Tuning a minibinder against a DUF1285 protein

An arginine stands beside a run of leucines and a phenylalanine on the surface of a DUF1285 domain-containing protein from Oceanobacter, placing a positive charge at the edge of a largely hydrophobic site. The binder is an 81-residue protein with three helices. Every structure and binding effect described here is computed, so however reasonable it looks, it remains an unmeasured prediction.

Target sequence: MSLQSLLEALGKQPSGMLPPVKDWHPDFCGEIDIRIDAAGNWFHEGGQITREPLVRLFASVLRKDGNDYFLVTPQEKLQIQVEDVPFQIIAIERQNGVIQGITNVGDSFEISASQPFESDMQNGVDVPVVDIRQGLKARLGRNAYYQLIDWCEEDNGRYFVRSGDYRYWFEGLTD

Starting binder sequence: SEEARRARVRAALKRMFGLESAESEEELMRELRARLRKVHRKLAGEDGDVDEEEIDERADDSIRGNVLYAVMMGELEAERQ

Co-folded model of the target and the binder:
């Protein structure tokens, strides 16, 4: 296995496969000055990382251990700072009655009982999150949130949205 | 450039694994693979029942992860420039 073939594979439109970071258990733990703000923007030493492929690359090795977030390799894990949750849900749609979405870092997901919306109250308003992978959560962005609200149905003064057979009941939405 | 990126990746891998003495890229990659195979063989001994093909696959996945990380660190360094 040559370095050239590995670099060529990374540059040739990778399959979108995530590295197996969950299988890596490095002995060394340190810090790196990287911060993800509440809107899902990445910063290194105070400067925003604006190149989308680079952001996606960093997101691919992100791991949550306990309440802390790390960029992980086989040799080391480096703690970073996350102000809210690491990802944003930037688009949702309903296909055949099932809600599907994408994150700002390119993850696709489907809402179901096995991957549900989770309630999270933000200043008296339920702005749901989704566990995208292994504790890495995404929060509904503004446009996606308003679209989800447009899909709401009412039953006995309570509001919910459907995704297939799954129903998500909003907190704090009542008569 | 591609050449500058490749040089940064080699340097990062050398630092990460203490392989600064490698005299060629081929030697670097051979030594890297040997070290990662050793790690995964040790881990497999704790679990039992893992064959050589699986050890090779795990080592290859680790190589891919470490090359990816070396690319990331090199891009951060280049961005600071």
């Amino acid at each position: 296995m040559s370095l050239q073939s590995l670099l060529e594979a990374l540059g040739k439109q990778p399959s979108g496969m995530l590295p197996p970071v969950k299988d890596w258990h490095p002995d060394f733990c340190g810090e790196i000055d990287i911060r993800i703000d509440a809107a899902g923007n990445w910063f290194h030493e105070g400067g925003q990382i604006t190149r989308e492929p680079l952001v996606r690359l960093f997101a691919s090795v992100l791991r949550k251990d306990g309440n802390d977030y790390f960029l992980v390799t086989p040799q080391e894990k480096l703690q970073i700072q996350v102000e809210d949750v690491p990802f944003q849900i930037i688009a949702i749609e309903r296909q055949n009655g099932v809600i599907q979405g994408i994150t700002n870092v390119g993850d696709s997901f489907e809402i179901s009982a096995s991957q549900p919306f989770e309630s999270d109250m933000q200043n008296g308003v339920d702005v749901p999150v989704v566990d995208i992978r292994q504790g890495l959560k995404a929060r509904l962005g503004r446009n996606a949130y308003y679209q989800l609200i447009d899909w709401c149905e009412e039953d006995n003064g309570r509001y919910f949205v459907r995704s297939g057979d799954y129903r998500y009941w909003f907190e704090g939405l009542t008569d | 450039s591609e050449e500058a990126r490749r040089a940064r990746v080699r340097a990062a891998l050398k630092r990460m694994f203490g392989l600064e003495s490698a005299e060629s890229e081929e030697e670097l990659m051979r030594e890297l693979r040997a070290r990662l195979r050793k790690v995964h063989r040790k881990l497999a001994g704790e679990d039992g029942d893992v064959d050589e093909e699986e050890i090779d696959e795990r080592a290859d996945d680790s190589i891919r992860g470490n090359v990816l990380y070396a690319v990331m660190m090199g891009e951060l360094e280049a961005e600071r420039q």

The binder's third helix makes most of the contacts, while its first two helices meet the target's N-terminal helix. Substitutions always refer to the binder. Each design is built on and compared with the current lead, initially the starting sequence.

The first design combines M73F and E75V, and is predicted to be deleterious. In the lead, binder M73 only grazes target I32, whereas binder E75 forms a salt bridge with target R51 and rests against L54. Valine cannot supply that charge, a possible cost, but the variant has no reliable modelled pose in which to check.

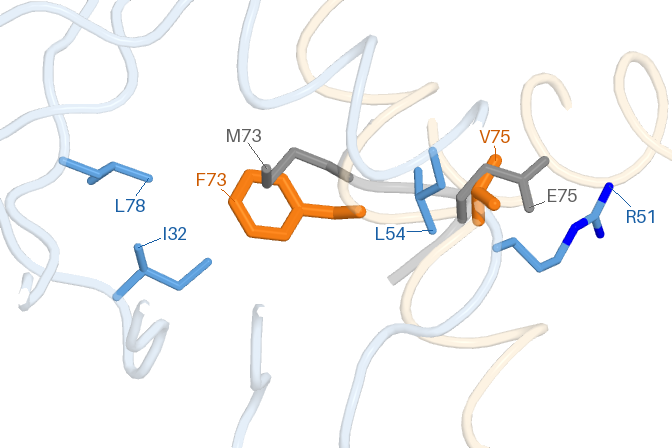
E75V and M73F near target I32, R51, L54 and L78, with old side chains in gray, new ones in orange and target residues in blue. In every panel, a dashed line is a polar contact in that particular model; the description keeps to bonds found in a majority of the models.

R5N with N66L is predicted to be damaging. Binder R5 has little contact beyond brushing target L7, and binder N66 lies against target P74. Leucine removes a polar amide next to that loop, although without a dependable pose the loss cannot be assigned to either substitution.

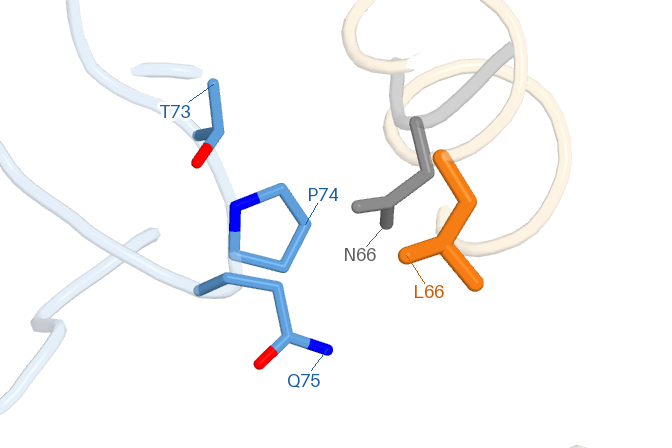
N66L beside target T73, P74 and Q75.

Pairing R6H with L76Q is predicted to be deleterious. Binder R6 hydrogen-bonds to target Q4, and binder L76 nestles among target I34, H44 and F58. Histidine has less reach than arginine, and glutamine brings an amide into mostly nonpolar surroundings. Either could explain why the complex cannot be modelled with confidence.

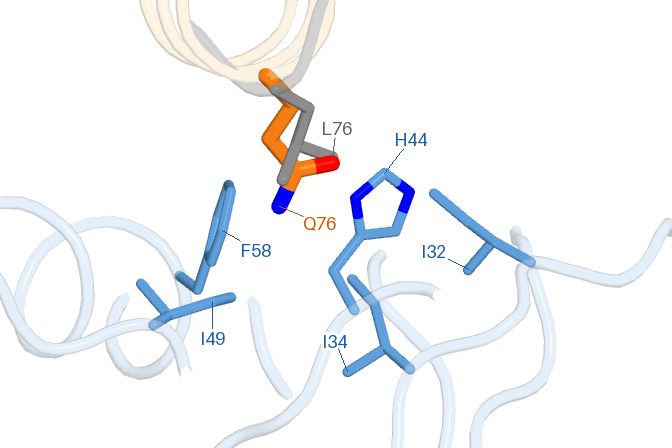
L76Q, with the variant laid onto the earlier design's pose, among target I32, I34, H44, I49 and F58.

The next design, V67Y with L68M, is predicted to be damaging. Binder V67 touches target L3 and L6, while binder L68 sits among target L10, P19, L57 and V61. Both replacements are longer and may fit these close quarters poorly, but no trustworthy pose emerges.

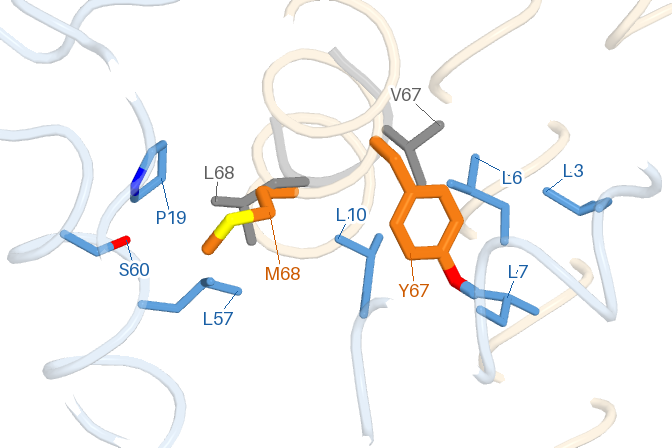
L68M and V67Y with target L3, L6, L7, L10, P19, L57 and S60.

Two tyrosines, V9Y and G65Y, are together predicted to be deleterious. Binder V9 leans on target L3, and binder G65 just reaches target W24 and P74. Large rings could crowd either spot, though the pose is too uncertain to show it.

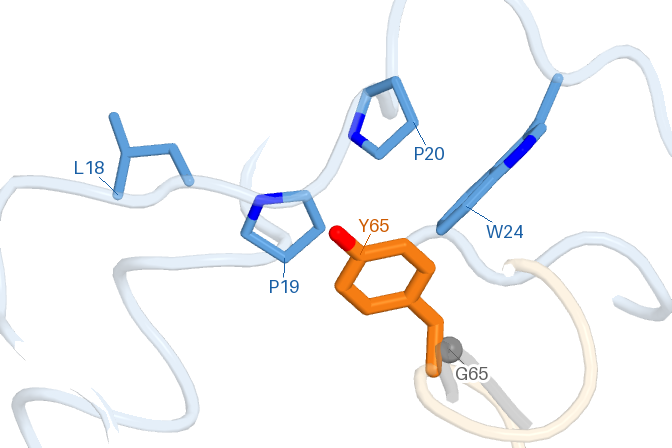
G65Y near target L18, P19, P20 and W24.

R5A with L43K is predicted to be neutral. Binder position 5 gives up its faint touch on target L7, and position 43 has no lasting target contact as either residue. Packing against target M1 and E45 also lessens, at no evident cost. The R5 side chain appears dispensable, and the starting sequence remains the lead.

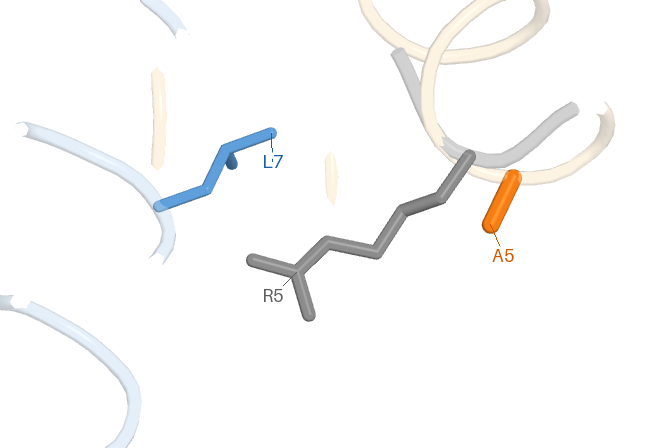
R5A beside target L7.

R5N returns alongside L76Y, and the pair is predicted to be damaging. The model yields no convincing pose. Since alanine is tolerated at binder position 5, suspicion falls on tyrosine, which may be too large for the place of binder L76 beside target I34, H44 and F58. R5N is not cleared, however, because both designs containing it lose ground.

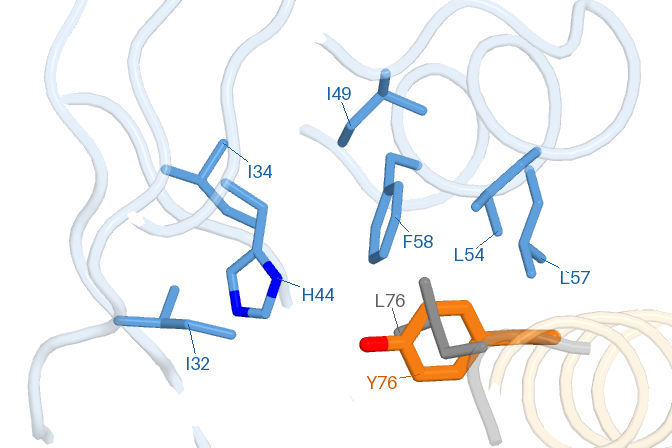
L76Y among target I32, I34, H44, I49, L54, L57 and F58.

Combining R64A and L68F is predicted to be deleterious. Binder R64 only skims target M1 and L6, so the more substantial change is probably the rigid ring replacing binder L68 between target L10 and L57. With no secure pose, that remains an inference.

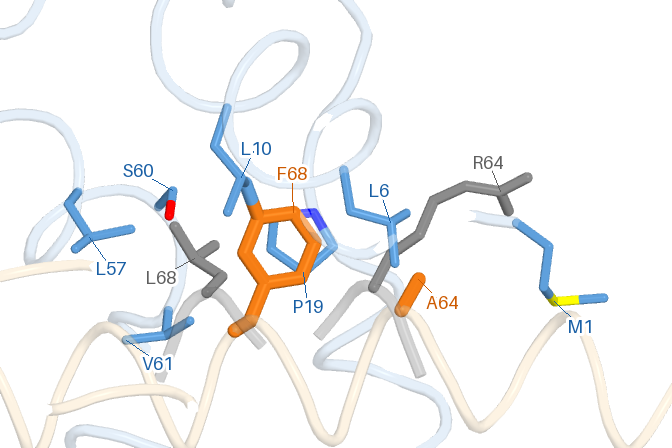
L68F and R64A near target M1, L6, L10, P19, L57, S60 and V61.

R64Y with M73R is predicted to be strongly beneficial. Where arginine made only glancing contacts, binder Y64 lies against target L10, Q13 and P19 and hydrogen-bonds to Q13. Tyrosine suits such a border, offering a ring to nonpolar neighbours and a hydroxyl to a polar one. Binder R73 exchanges methionine's slight contact with target I32 for a salt bridge to target E76. Binder V71 also gains target L10, while some contacts with target M1 and V61 disappear. Either substitution could account for the gain, and both pass into the new lead.

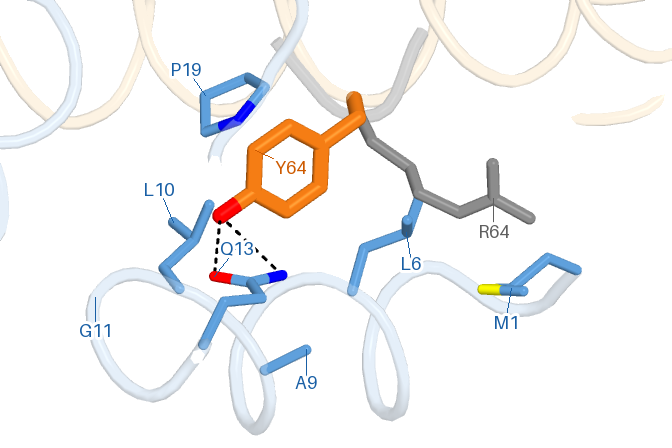
R64Y with target M1, L6, A9, L10, G11, Q13 and P19.

V39K with E79L is predicted to be advantageous. Binder position 39 stays clear of the target. In the lead, binder E79 forms a salt bridge with target R51; leucine instead settles against target H44, I49 and L54. Covering this surface plausibly outweighs the lost ion pair, particularly as binder E75 still serves R51, though V39K may contribute indirectly. Elsewhere, binder Y69 loses its hydrogen bond to target E76, and binder D61 approaches the like-charged target D23. This design becomes the current lead.

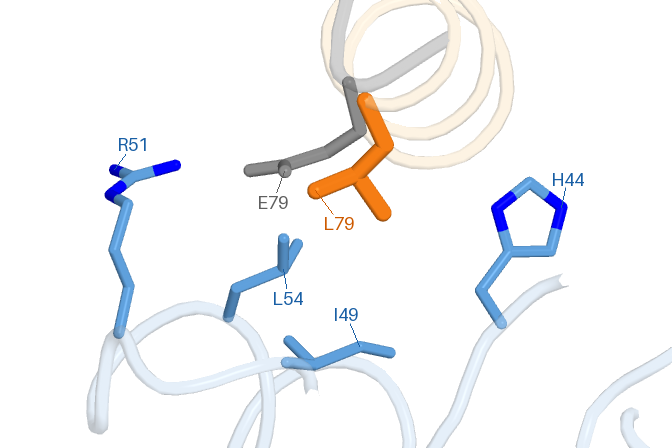
E79L beside target H44, I49, R51 and L54.

F17L with R80I is predicted to be strongly deleterious. Binder position 17 loses a marginal contact with target Q75. Binder R80, which packs and forms a salt bridge with target E45, gives way to an isoleucine that scarcely reaches target H44. The missing charge pair is a likely cause, although shrinking F17 could also disturb the binder's fold.

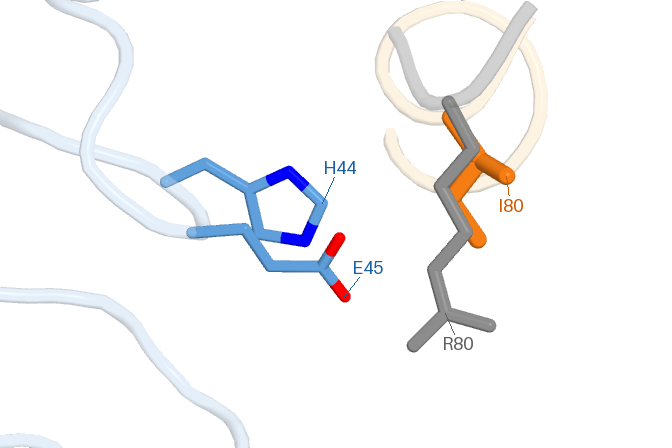
R80I near target H44 and E45.

The combination of G65F and L68Q is predicted to be severely damaging. Binder F65 adds contacts along the target loop from M17 to P20, but binder D61 and Y64 lose their hold on that same loop. Binder Q68 keeps target L10 and L57 and hydrogen-bonds to target S60, while losing P19 and V61. The new contacts probably fail to repay displaced neighbours or a polar group buried among leucines.

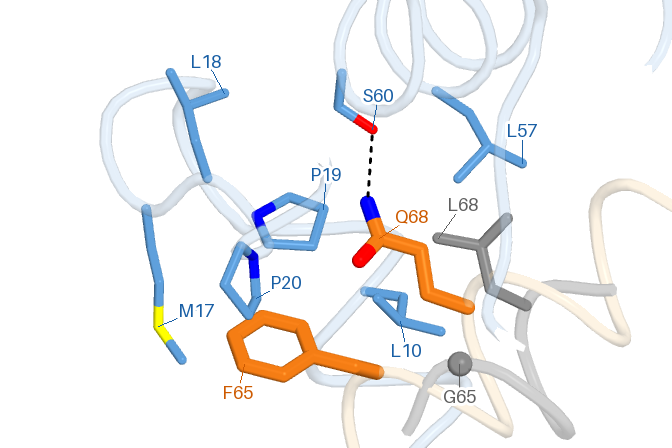
L68Q and G65F with target L10, M17, L18, P19, P20, L57 and S60.

I63V with L68I is predicted to be beneficial. Binder position 63 merely brushes target L6 before and after. Binder I68 retains target L10 and P19 but no longer packs against L57 or V61, and binder Y64 loses target L10. The contacts do not explain the improvement. Both substitutions are kept in the new lead.

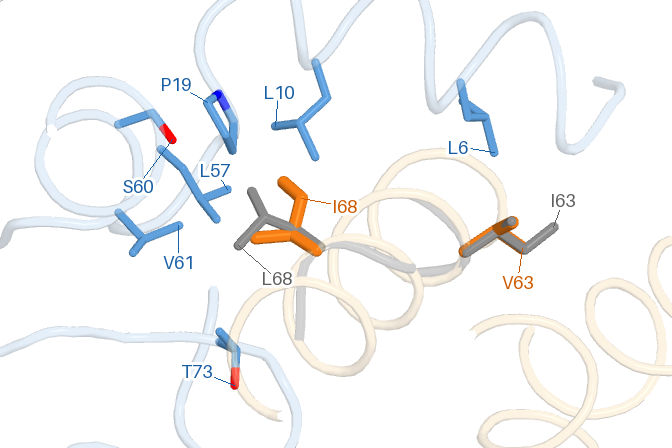
L68I and I63V near target L6, L10, P19, L57, S60, V61 and T73.

E25Q with V71E is predicted to be highly deleterious. In the lead, binder E25 rests on target L3 and binder V71 on target L10. The variant cannot be placed reliably. Glutamine preserves the shape of E25, so the likelier problem is a carboxylate pressed against a leucine at position 71.

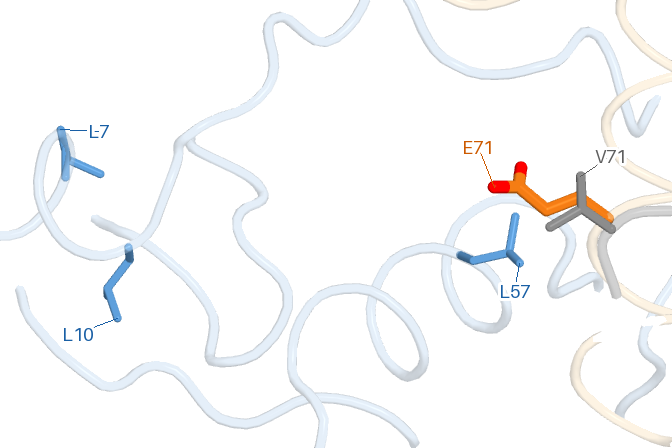
V71E beside target L7, L10 and L57.

F17W and V67A together are predicted to be very damaging. Tryptophan at binder position 17 remains only lightly in touch with target Q75. Alanine reduces the packing of binder V67 on target L3 to slight contact with L3 and L6, and binder N66 loses target P74. Together with the V67Y result, this suggests a need for moderate size at 67, though neither design isolates the position.

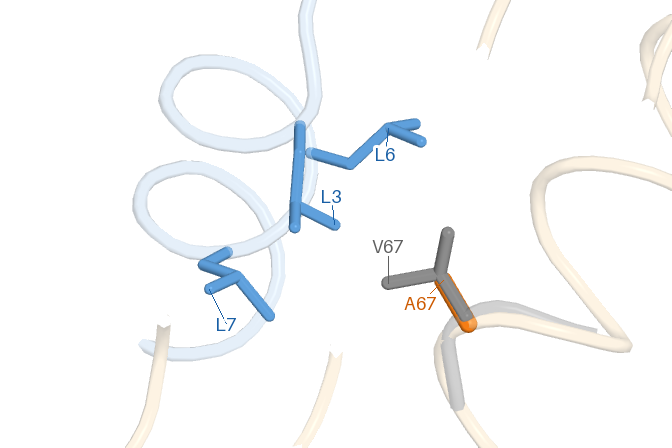
V67A facing target L3, L6 and L7.

E25D with E75P is predicted to be strongly deleterious. The shorter binder D25 hardly reaches target L3. Binder P75 still meets target L54 but cannot pair with target R51, and proline tends to distort a helix. Such distortion might explain why binder R73 also loses its salt bridge to target E76 and binder L79 leaves target I49.

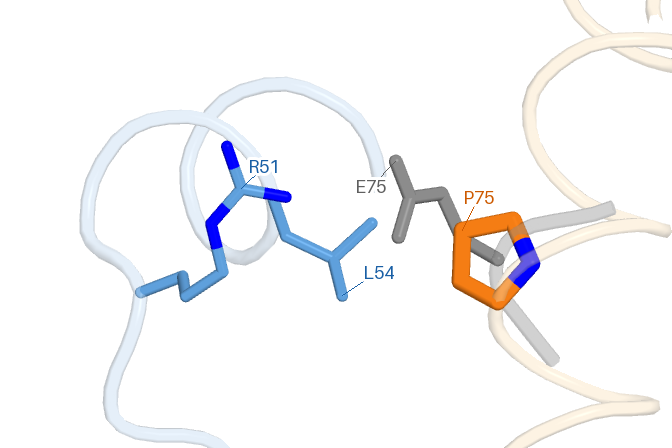
E75P beside target R51 and L54.

The best design overall carries V39K, I63V, R64Y, L68I, M73R and E79L. It is predicted to be a large improvement on the start, with a confidently modelled interface.

Final binder sequence: SEEARRARVRAALKRMFGLESAESEEELMRELRARLRKKHRKLAGEDGDVDEEEIDERADDSVYGNVIYAVMRGELEALRQ

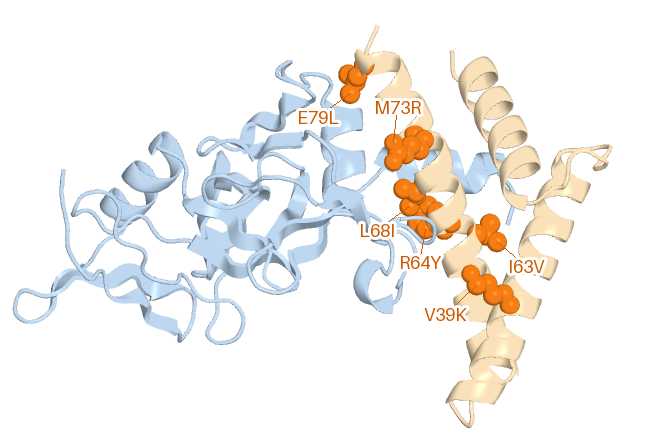
The whole final complex, with the target in pale blue, the binder in pale orange and side chains that differ from the start as orange spheres.

For this target, the predictions favor a hydrophobic face on the third helix, bordered by matched charges. Binder V67, I68 and V71 supply compact aliphatic groups to target L3, L10 and P19, and Y64 adds a ring with a hydroxyl for target Q13. Binder M72, L76 and L79 cover the patch formed by target H44, I49, L54, F58 and L71. Around these, the favored pairs are binder E75 with target R51, binder R73 with target E76, and binder R80 with target E45.

Because substitutions come in pairs, individual preferences are inferred. With that limit, the predictions argue against aromatic residues at binder positions 65, 67, 68 and 76, polar or charged groups at 68, 71 and 76, shrinking V67, and removing the charge at 75 or 80.